# Reading the interface of a minibinder for ribosome-binding factor A

The target is ribosome-binding factor A from *Buchnera aphidicola*, a protein that helps the small ribosomal subunit mature. The site combines an exposed hydrophobic helix face with a neighboring loop rich in polar residues.

Target sequence: MLKNFNRAERLGHCFQKELSYILYHNIHDPRLFHKGTITNVSVSRDFKYGKVFIILWSLQNKKKISQYLKILQNASGFISFLLGKRISLRILPKLFFFHDSSFLEGEKISLILKKK

Starting minibinder, 93 residues: SKLDQFEKEFDEYLDWLDNQDEGVEENINNHQTGMESTIEAMMEQALEELEDDDIDDEEEEELKELLKKLKKLLKRLRKKIKKFRKRYKKKHQ

The two are predicted to dock like this:
């Protein structure tokens, strides 16, 4: 139990590094190209699932963010395949992509404080 | 170069998908149609770049070769999508 938890945490850091490389260098879809940055990857203890959090600096519209995530999720099979080849995984994890809204939330709070 | 690497990785992925069962890899159809959309978007951008007056002859030839490769991959992928949909419909009807 503790051994698998530590491996899952280290694997999450590895996934973040390798997925960042893949998203920047190996994803040629112009709708996905250079739109955001991976901020965190959480890997399940059984190593079957990865939660990938992405900041999207150039997309402020909720509809555009949702469209980006849908396109990215539909490409997740290919992304997971590339990940497995780069780090020699026997079982390819299922990747789920989520918007990291911390940057946008910080801007909203800043605007509210300025108004007051 | 980058085009050769993409084509190789894409071909390997399509072969990998062919070997997966529905129970092992969920949403195979969504993955296939997602890749179809990716190839179509890449083809649209390549066509836009070909219409740029500033492109040189070497870049033009590279874009035309990219389009040929993408069309071939798209045709293969669409055949696989048809086969998968027939298999899925038959199994779940």
């Amino acid at each position: 139990m503790l051994k698998n938890f530590n491996r899952a945490e280290r694997l999450g850091h590895c996934f973040q590094k390798e997925l960042s490389y893949i998203l920047y260098h190996n994803i040629h879809d112009p709708r996905l190209f250079h739109k955001g940055t991976i901020t965190n990857v959480s890997v399940s203890r059984d190593f079957k699932y990865g939660k990938v959090f992405i900041i999207l600096w150039s997309l402020q519209n909720k509809k555009k963010i949702s469209q980006y995530l849908k396109i990215l999720q539909n490409a997740s099979g290919f992304i997971s395949f590339l990940l497995g080849k780069r780090i020699s995984l026997r079982i390819l994890p299922k990747l789920f992509f989520f918007h990291d809204s911390s940057f946008l939330e910080g801007e909203k709070i800043s605007l509210i404080l300025k108004k007051k | 170069s980058k085009l050769d690497q993409f084509e190789k990785e894409f071909d390997e992925y399509l072969d990998w998908l062919d070997n997966q069962d529905e129970g092992v890899e969920e949403n195979i159809n969504n993955h296939q149609t997602g890749m179809e959309s990716t190839i179509e978007a890449m083809m649209e951008q390549a066509l836009e770049e070909l219409e740029d007056d500033d492109i040189d002859d070497e870049e033009e030839e590279e874009l035309k070769e990219l389009l040929k490769k993408l069309k071939k991959l798209l045709k293969r992928l669409r055949k696989k999508i048809k086969k998968f949909r027939k298999r899925y419909k038959k199994k779940h009807q």

The binder's first two helices lie against target Gly77, Phe78, Phe81, Leu82 and Lys85 and reach the target loop from His28 to Arg31. Each mutant is made from, and compared with, the best design so far, called the template. Every gain, loss or lack of change below, like every structure, is computed rather than measured.

## Mutant 1

What does p.Lys2Met/p.Phe6Met do at the start of helix 1? The mutant is predicted to bind better and becomes the template. Binder Lys2 only grazes target His28, whereas Met2 rests against it. Met6 keeps the old contact with His28 but gives up target Phe78, and helix 2 contacts rearrange. Flexible methionines may fit well around the histidine ring, though neither mutation is tested alone.

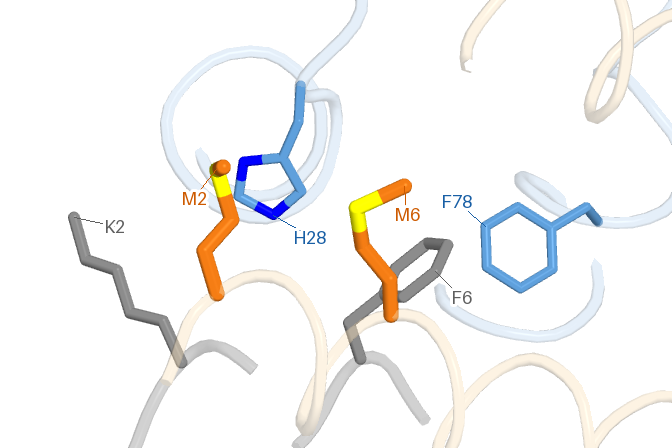
Mutations p.Lys2Met/p.Phe6Met, with old side chains gray, new ones orange, and target His28 and Phe78 blue. Here and below, any dashes link polar atoms that lie close in one sampled model; the text counts only contacts that most of the models share.

## Mutant 2

How do the larger side chains of p.Tyr13Trp/p.Thr38Arg fare? Predicted affinity falls sharply, and no reliable bound arrangement emerges. In the template, binder Tyr13 lies against target Gly77, Phe78 and Phe81 and hydrogen-bonds to the Phe78 backbone, while binder Thr38 hydrogen-bonds to target Asp29. Either position may lack room for more bulk.

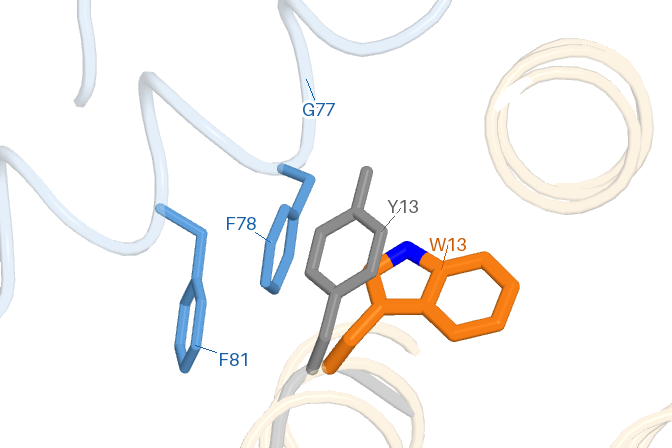
Mutation p.Tyr13Trp, overlaid on the template's pose beside target Gly77, Phe78 and Phe81.

## Mutant 3

What follows when p.Glu12Leu/p.Tyr13Leu puts two leucines in helix 1? The calculation strongly disfavors the pair and cannot place the binder with confidence. Leucine might seem suited to target Phe81, but it can reproduce neither the salt bridge from binder Glu12 to target Lys85 nor the ring and hydroxyl of Tyr13.

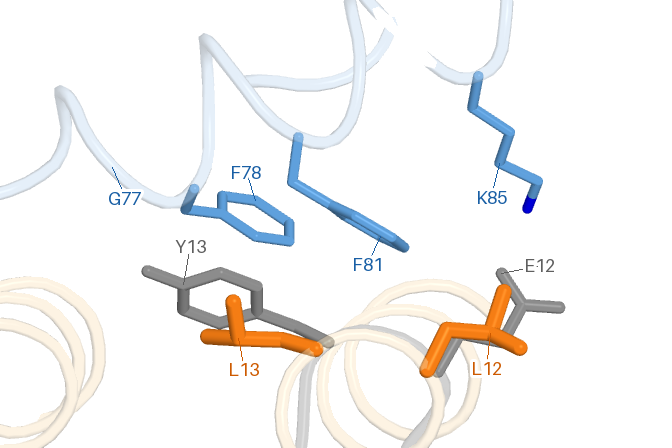
Mutations p.Glu12Leu/p.Tyr13Leu on the template's pose, with target Gly77, Phe78, Phe81 and Lys85.

## Mutant 4

Where does p.Met6Lys/p.His31Asn lead? This mutant is predicted to bind far worse, and its position on the target is uncertain. In the template, binder Met6 touches target His28, and binder His31 touches target Phe78. A charged lysine and a small amide are plausibly poorer partners for those rings.

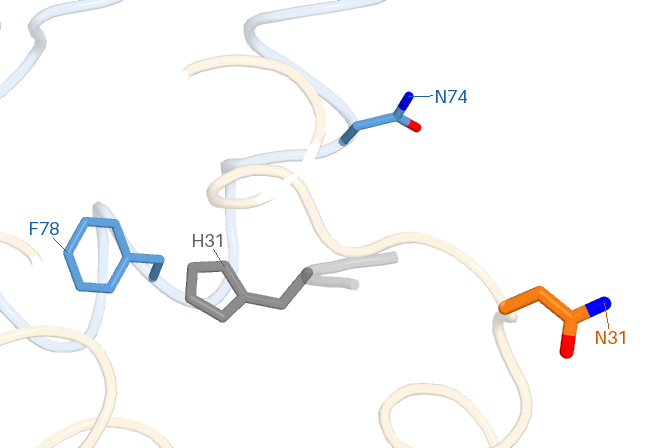
Mutation p.His31Asn on the template's pose, near target Asn74 and Phe78.

## Mutant 5

What happens when p.Tyr13Phe/p.Ser37Ala removes two hydroxyl groups? Predicted affinity drops steeply, leaving no dependable model of the complex. Binder Tyr13 hydrogen-bonds to the backbone of target Phe78, and binder Ser37 to target Arg31. Neither new side chain can make such a bond, so one or both hydroxyls probably matter.

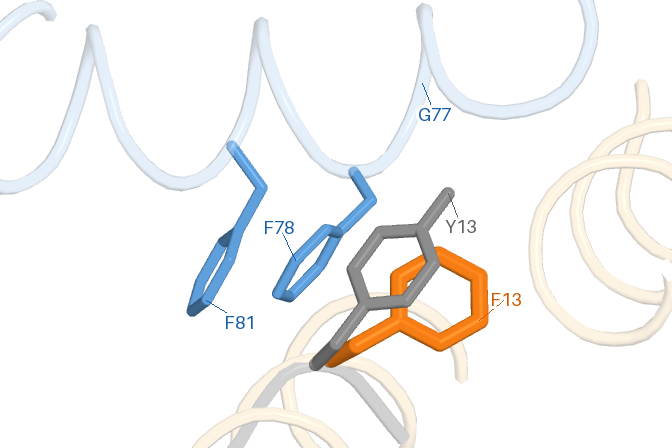
Mutation p.Tyr13Phe, superimposed on the template's pose by target Gly77, Phe78 and Phe81.

## Mutant 6

How does the interface respond to p.Tyr13Glu/p.Gln45Met? The change is computed to be highly unfavorable, with no clear binding mode. Binder Gln45 only brushes target Pro30, so suspicion falls mainly on position 13, where a negative charge would replace a ring beside two target phenylalanines.

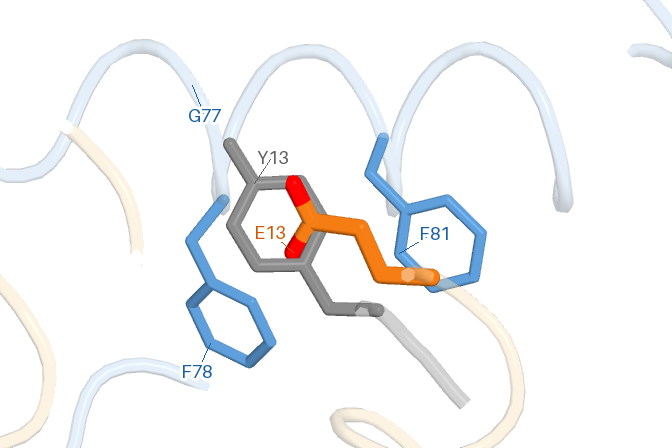
Mutation p.Tyr13Glu with target Gly77, Phe78 and Phe81.

## Mutant 7

What comes of reversing a charge and adding a methyl group with p.Glu9Lys/p.Ser37Thr? The mutant is predicted to bind much worse and cannot be positioned reliably. In the template, binder Glu9 hydrogen-bonds to target Asn26 and leans on Phe78. Lysine may disrupt that arrangement, or the branched threonine may disturb the bonds to target Arg31.

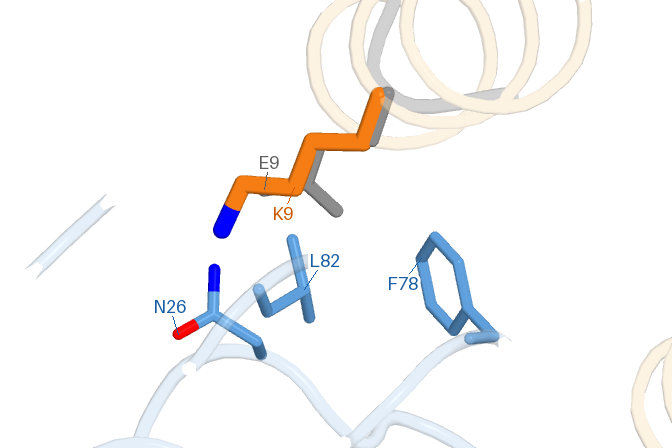
Mutation p.Glu9Lys on the template's pose, with target Asn26, Phe78 and Leu82.

## Mutant 8

What is the effect of exchanging rings through p.Trp16Tyr/p.His31Phe? Predicted affinity rises greatly, and both mutations join the template. The partners stay the same: binder Tyr16 meets target Phe81 and Leu92, and binder Phe31 meets target Phe78. Elsewhere, binder Phe10 gains contact with target Phe78, binder Gln45 settles against target Pro30, and binder Met42 moves from Pro30 to target His28. A less polar ring at 31 or a smaller one at 16 may seat the helices better, but their contributions cannot be separated.

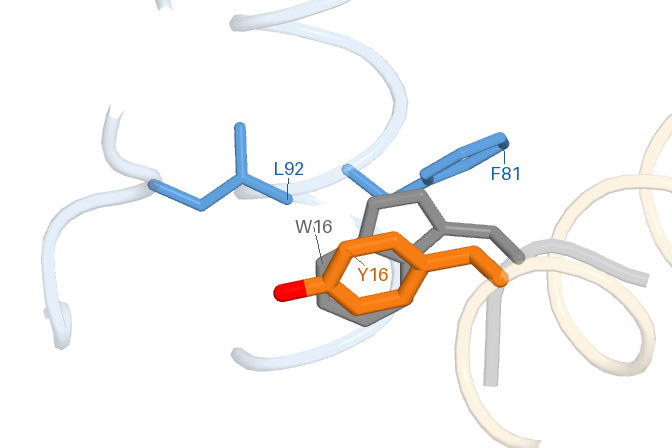
Mutation p.Trp16Tyr beside target Phe81 and Leu92.

## Mutant 9

How does a less polar helix 2, from p.Asn27Ala/p.Thr33Ile, perform? It is heavily disfavored by the calculation. Binder Ile33 makes fuller contact with target Asn74 than threonine does, while position 27 loses its faint touch on target Gly77. Farther along, binder Thr38 lets go of target Asp29, and binder Ala41 of target Pro30. The local gain seems to be outweighed by a looser hold on the loop.

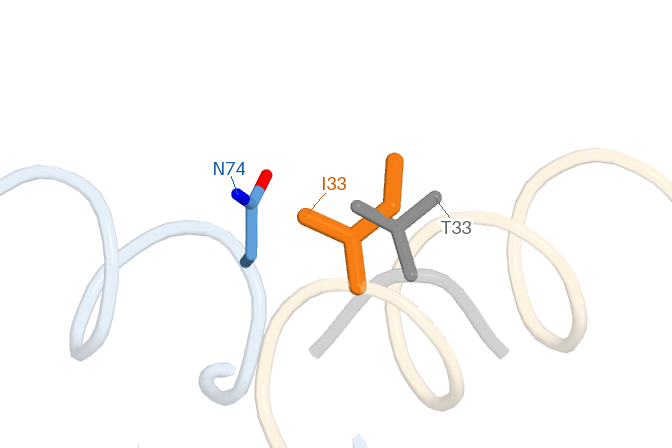
Mutation p.Thr33Ile next to target Asn74.

## Mutant 10

What about p.Met6Ile/p.Glu12Asn in helix 1? Predicted affinity falls a long way, and the binder's placement becomes doubtful. Neutral asparagine cannot keep the salt bridge to target Lys85, and branched isoleucine may fit target His28 less readily than methionine.

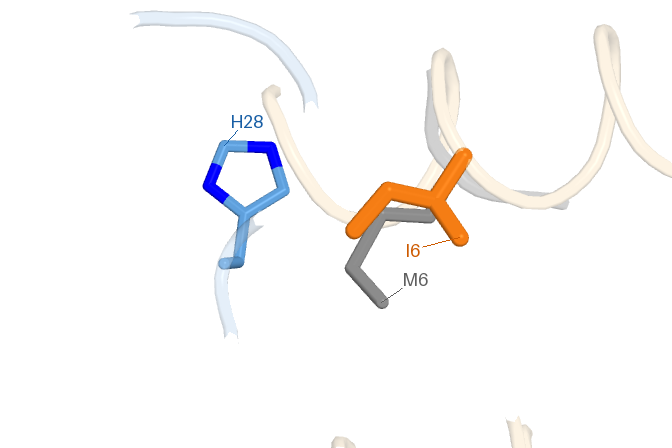
Mutation p.Met6Ile, overlaid on the template's pose at target His28.

## Mutant 11

What does p.Glu9Asp/p.Phe10Gln do beside target Phe78? The mutant is predicted to bind about equally well, so the template stays. Though shorter, binder Asp9 retains the hydrogen bond to target Asn26 and the contacts with Phe78 and Leu82. Binder Gln10 scarcely reaches Phe78, which suggests that the ring it replaces is dispensable.

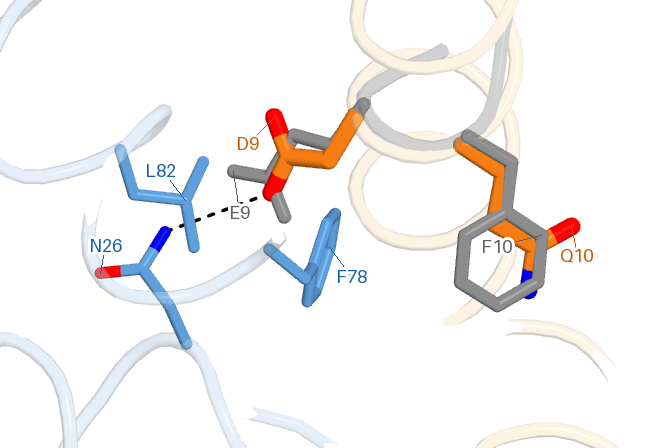
Mutations p.Glu9Asp/p.Phe10Gln with target Asn26, Phe78 and Leu82.

## Mutant 12

How does p.Tyr13Thr/p.Phe31Tyr play out? It is computed to be very unfavorable, and the binder shifts. Binder Thr13 keeps target Phe81 and hydrogen-bonds to Lys85 but loses Gly77 and Phe78, while binder Tyr31 touches both target phenylalanines. Other contacts form, yet binder Glu9 and Phe10 also leave Phe78. The new arrangement apparently fails to make up for the old one.

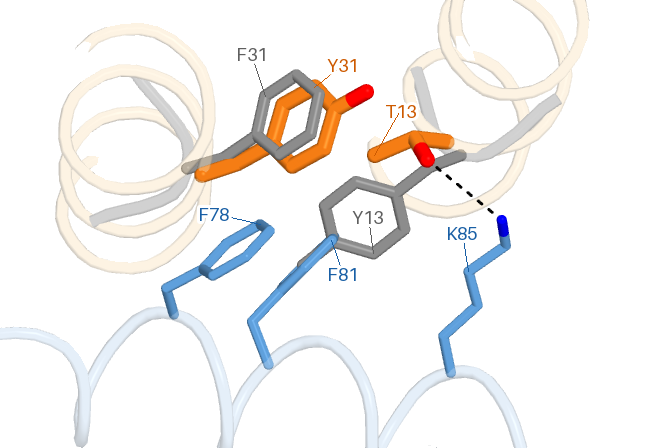
Mutations p.Tyr13Thr/p.Phe31Tyr, with the template laid onto the new pose near target Phe78, Phe81 and Lys85.

## Mutant 13

What results from p.Phe10Val/p.Glu12Pro? The mutant is predicted to bind far worse, with no trustworthy complex. Valine removes a ring that touches target Phe78, and proline removes the acid paired with target Lys85. Proline also lacks a backbone amide hydrogen, so it may distort helix 1.

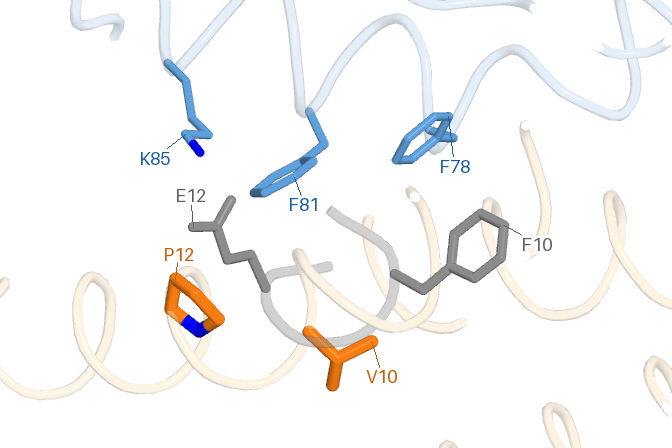
Mutations p.Phe10Val/p.Glu12Pro near target Phe78, Phe81 and Lys85.

## Mutant 14

Where does p.Phe10Tyr/p.Met35Leu leave the design? Predicted affinity is essentially unchanged, and the template is kept. Binder Tyr10 touches target Phe78 as phenylalanine does, whereas Leu35 loses methionine's contact with that ring. This contact from helix 2 therefore looks secondary.

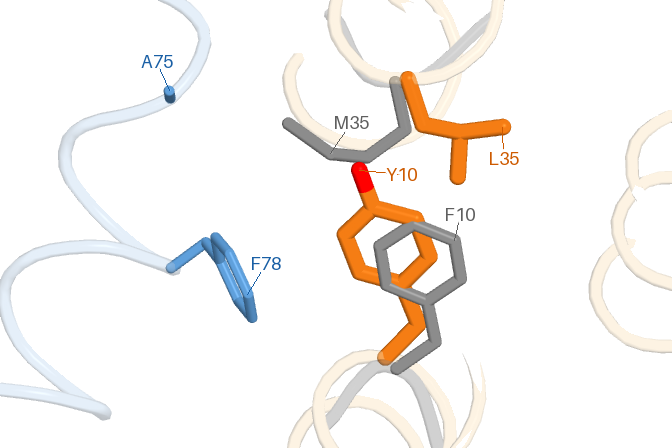
Mutations p.Phe10Tyr/p.Met35Leu beside target Ala75 and Phe78.

## Mutant 15

How do the two histidines of p.Tyr13His/p.Thr38His fare? They are strongly disfavored by the calculation, which finds no convincing fit. At binder position 13, histidine offers the target's phenylalanines a smaller, more polar ring. At 38, it may be too bulky to copy threonine's hydrogen bond to target Asp29.

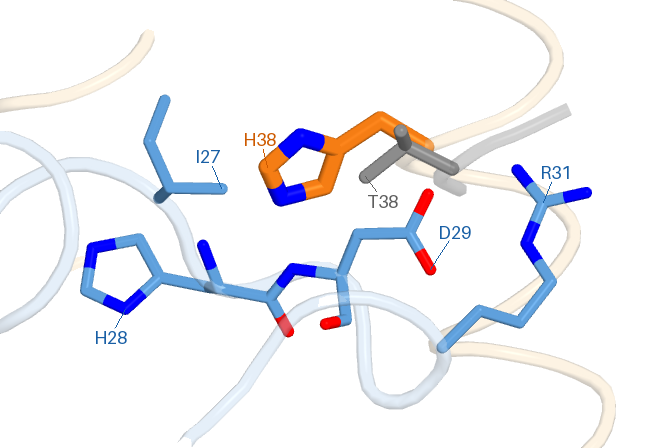
Mutation p.Thr38His with target Ile27, His28, Asp29 and Arg31.

## Mutant 16

What happens when tyrosine returns in p.Phe10Tyr/p.Glu26Met? This mutant is predicted to bind worse. Binder Tyr10 still meets target Phe78, but the salt bridge from binder Glu26 to target Lys94 disappears, and Met26 finds no stable partner. Binder Phe31 also loses Phe78. Since Tyr10 is tolerated in mutant 14, the missing acid is the likelier cause.

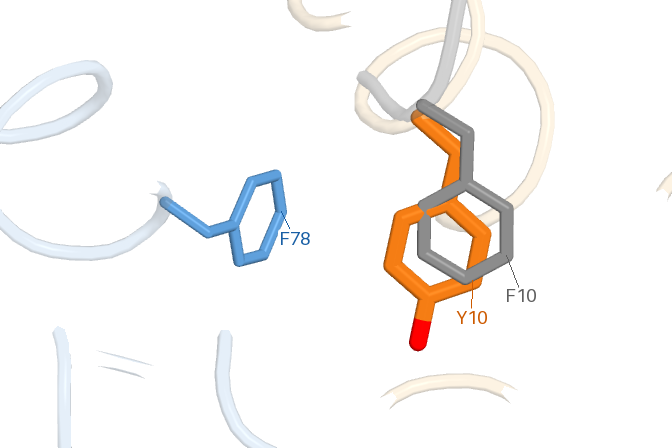
Mutation p.Phe10Tyr against target Phe78.

## Mutant 17

What does shrinking one side chain and enlarging another with p.Tyr16Val/p.Ala41Leu do? Predicted affinity plunges, and the binding mode is unresolved. Valine probably cannot span target Phe81 and Leu92 as tyrosine does. Leucine may crowd target Pro30 and Arg31, which sit against binder Ala41 in the template.

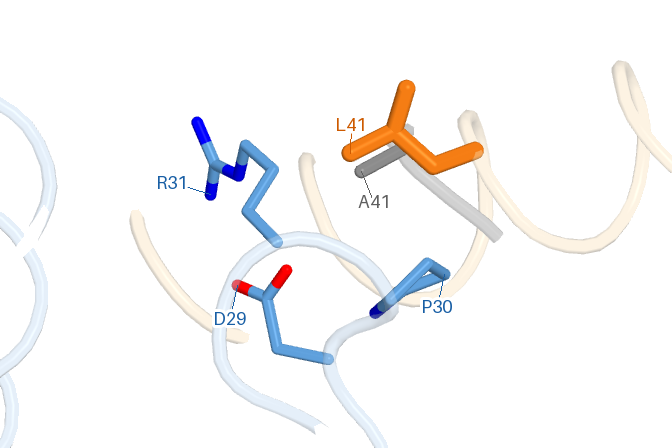
Mutation p.Ala41Leu by target Asp29, Pro30 and Arg31.

## Mutant 18

How does p.Met2Tyr/p.Glu12Ala compare with the template? The pair is computed to be markedly unfavorable. Binder Tyr2 still touches target His28, and binder Ala12 still touches target Phe81, but the salt bridge to target Lys85 is gone. Binder Glu9 also loses target Leu82. The lost charge is a plausible cause, although an effect of Tyr2 cannot be excluded.

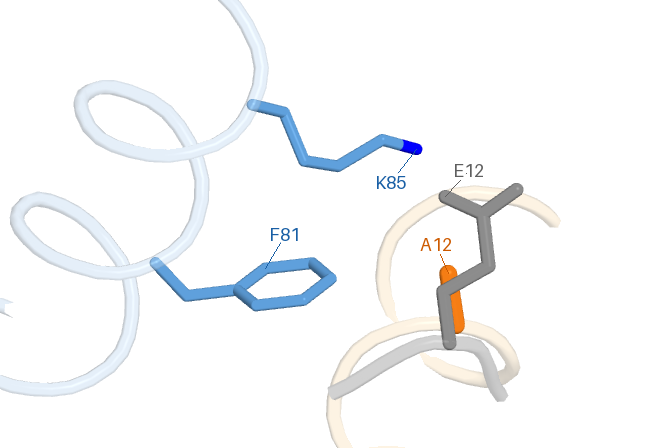
Mutation p.Glu12Ala with target Phe81 and Lys85.

## What this target wants from a binder

The best design is mutant 8, which carries p.Lys2Met/p.Phe6Met/p.Trp16Tyr/p.His31Phe and is predicted to bind far better than the start, with a confidently modelled interface.

Final sequence: SMLDQMEKEFDEYLDYLDNQDEGVEENINNFQTGMESTIEAMMEQALEELEDDDIDDEEEEELKELLKKLKKLLKRLRKKIKKFRKRYKKKHQ

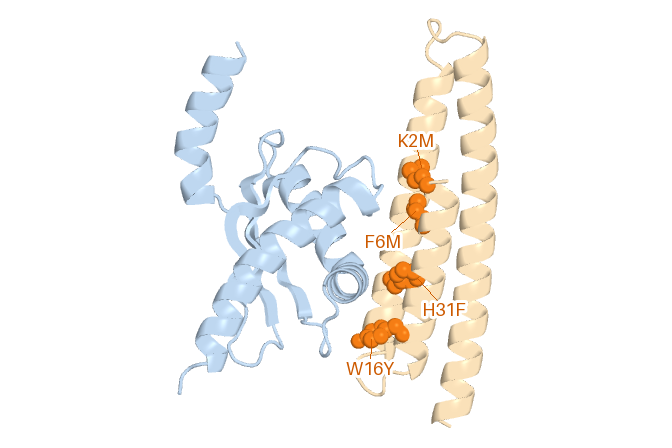
The final complex, with the target pale blue, the binder pale orange, and side chains that differ from the start as orange spheres.

Because the mutations come in pairs, preferences at single positions remain inferences. The predictions favor aromatic cover for target Phe78 and Phe81, supplied by binder Tyr13, Tyr16 and Phe31, along with methionines at binder positions 2 and 6 beside target His28. They also favor keeping binder Glu12 and Glu26 opposite target Lys85 and Lys94, and either acid at binder position 9 for target Asn26. Along the target loop from Asp29 to Arg31, they prefer the binder's compact Ser37, Thr38 and Ala41.

Binder positions 10 and 35 appear to allow some variation. The calculations argue against adding bulk facing the loop, putting proline in helix 1, or replacing binder Glu12 or Tyr13: every mutant that alters either residue is predicted to bind far worse.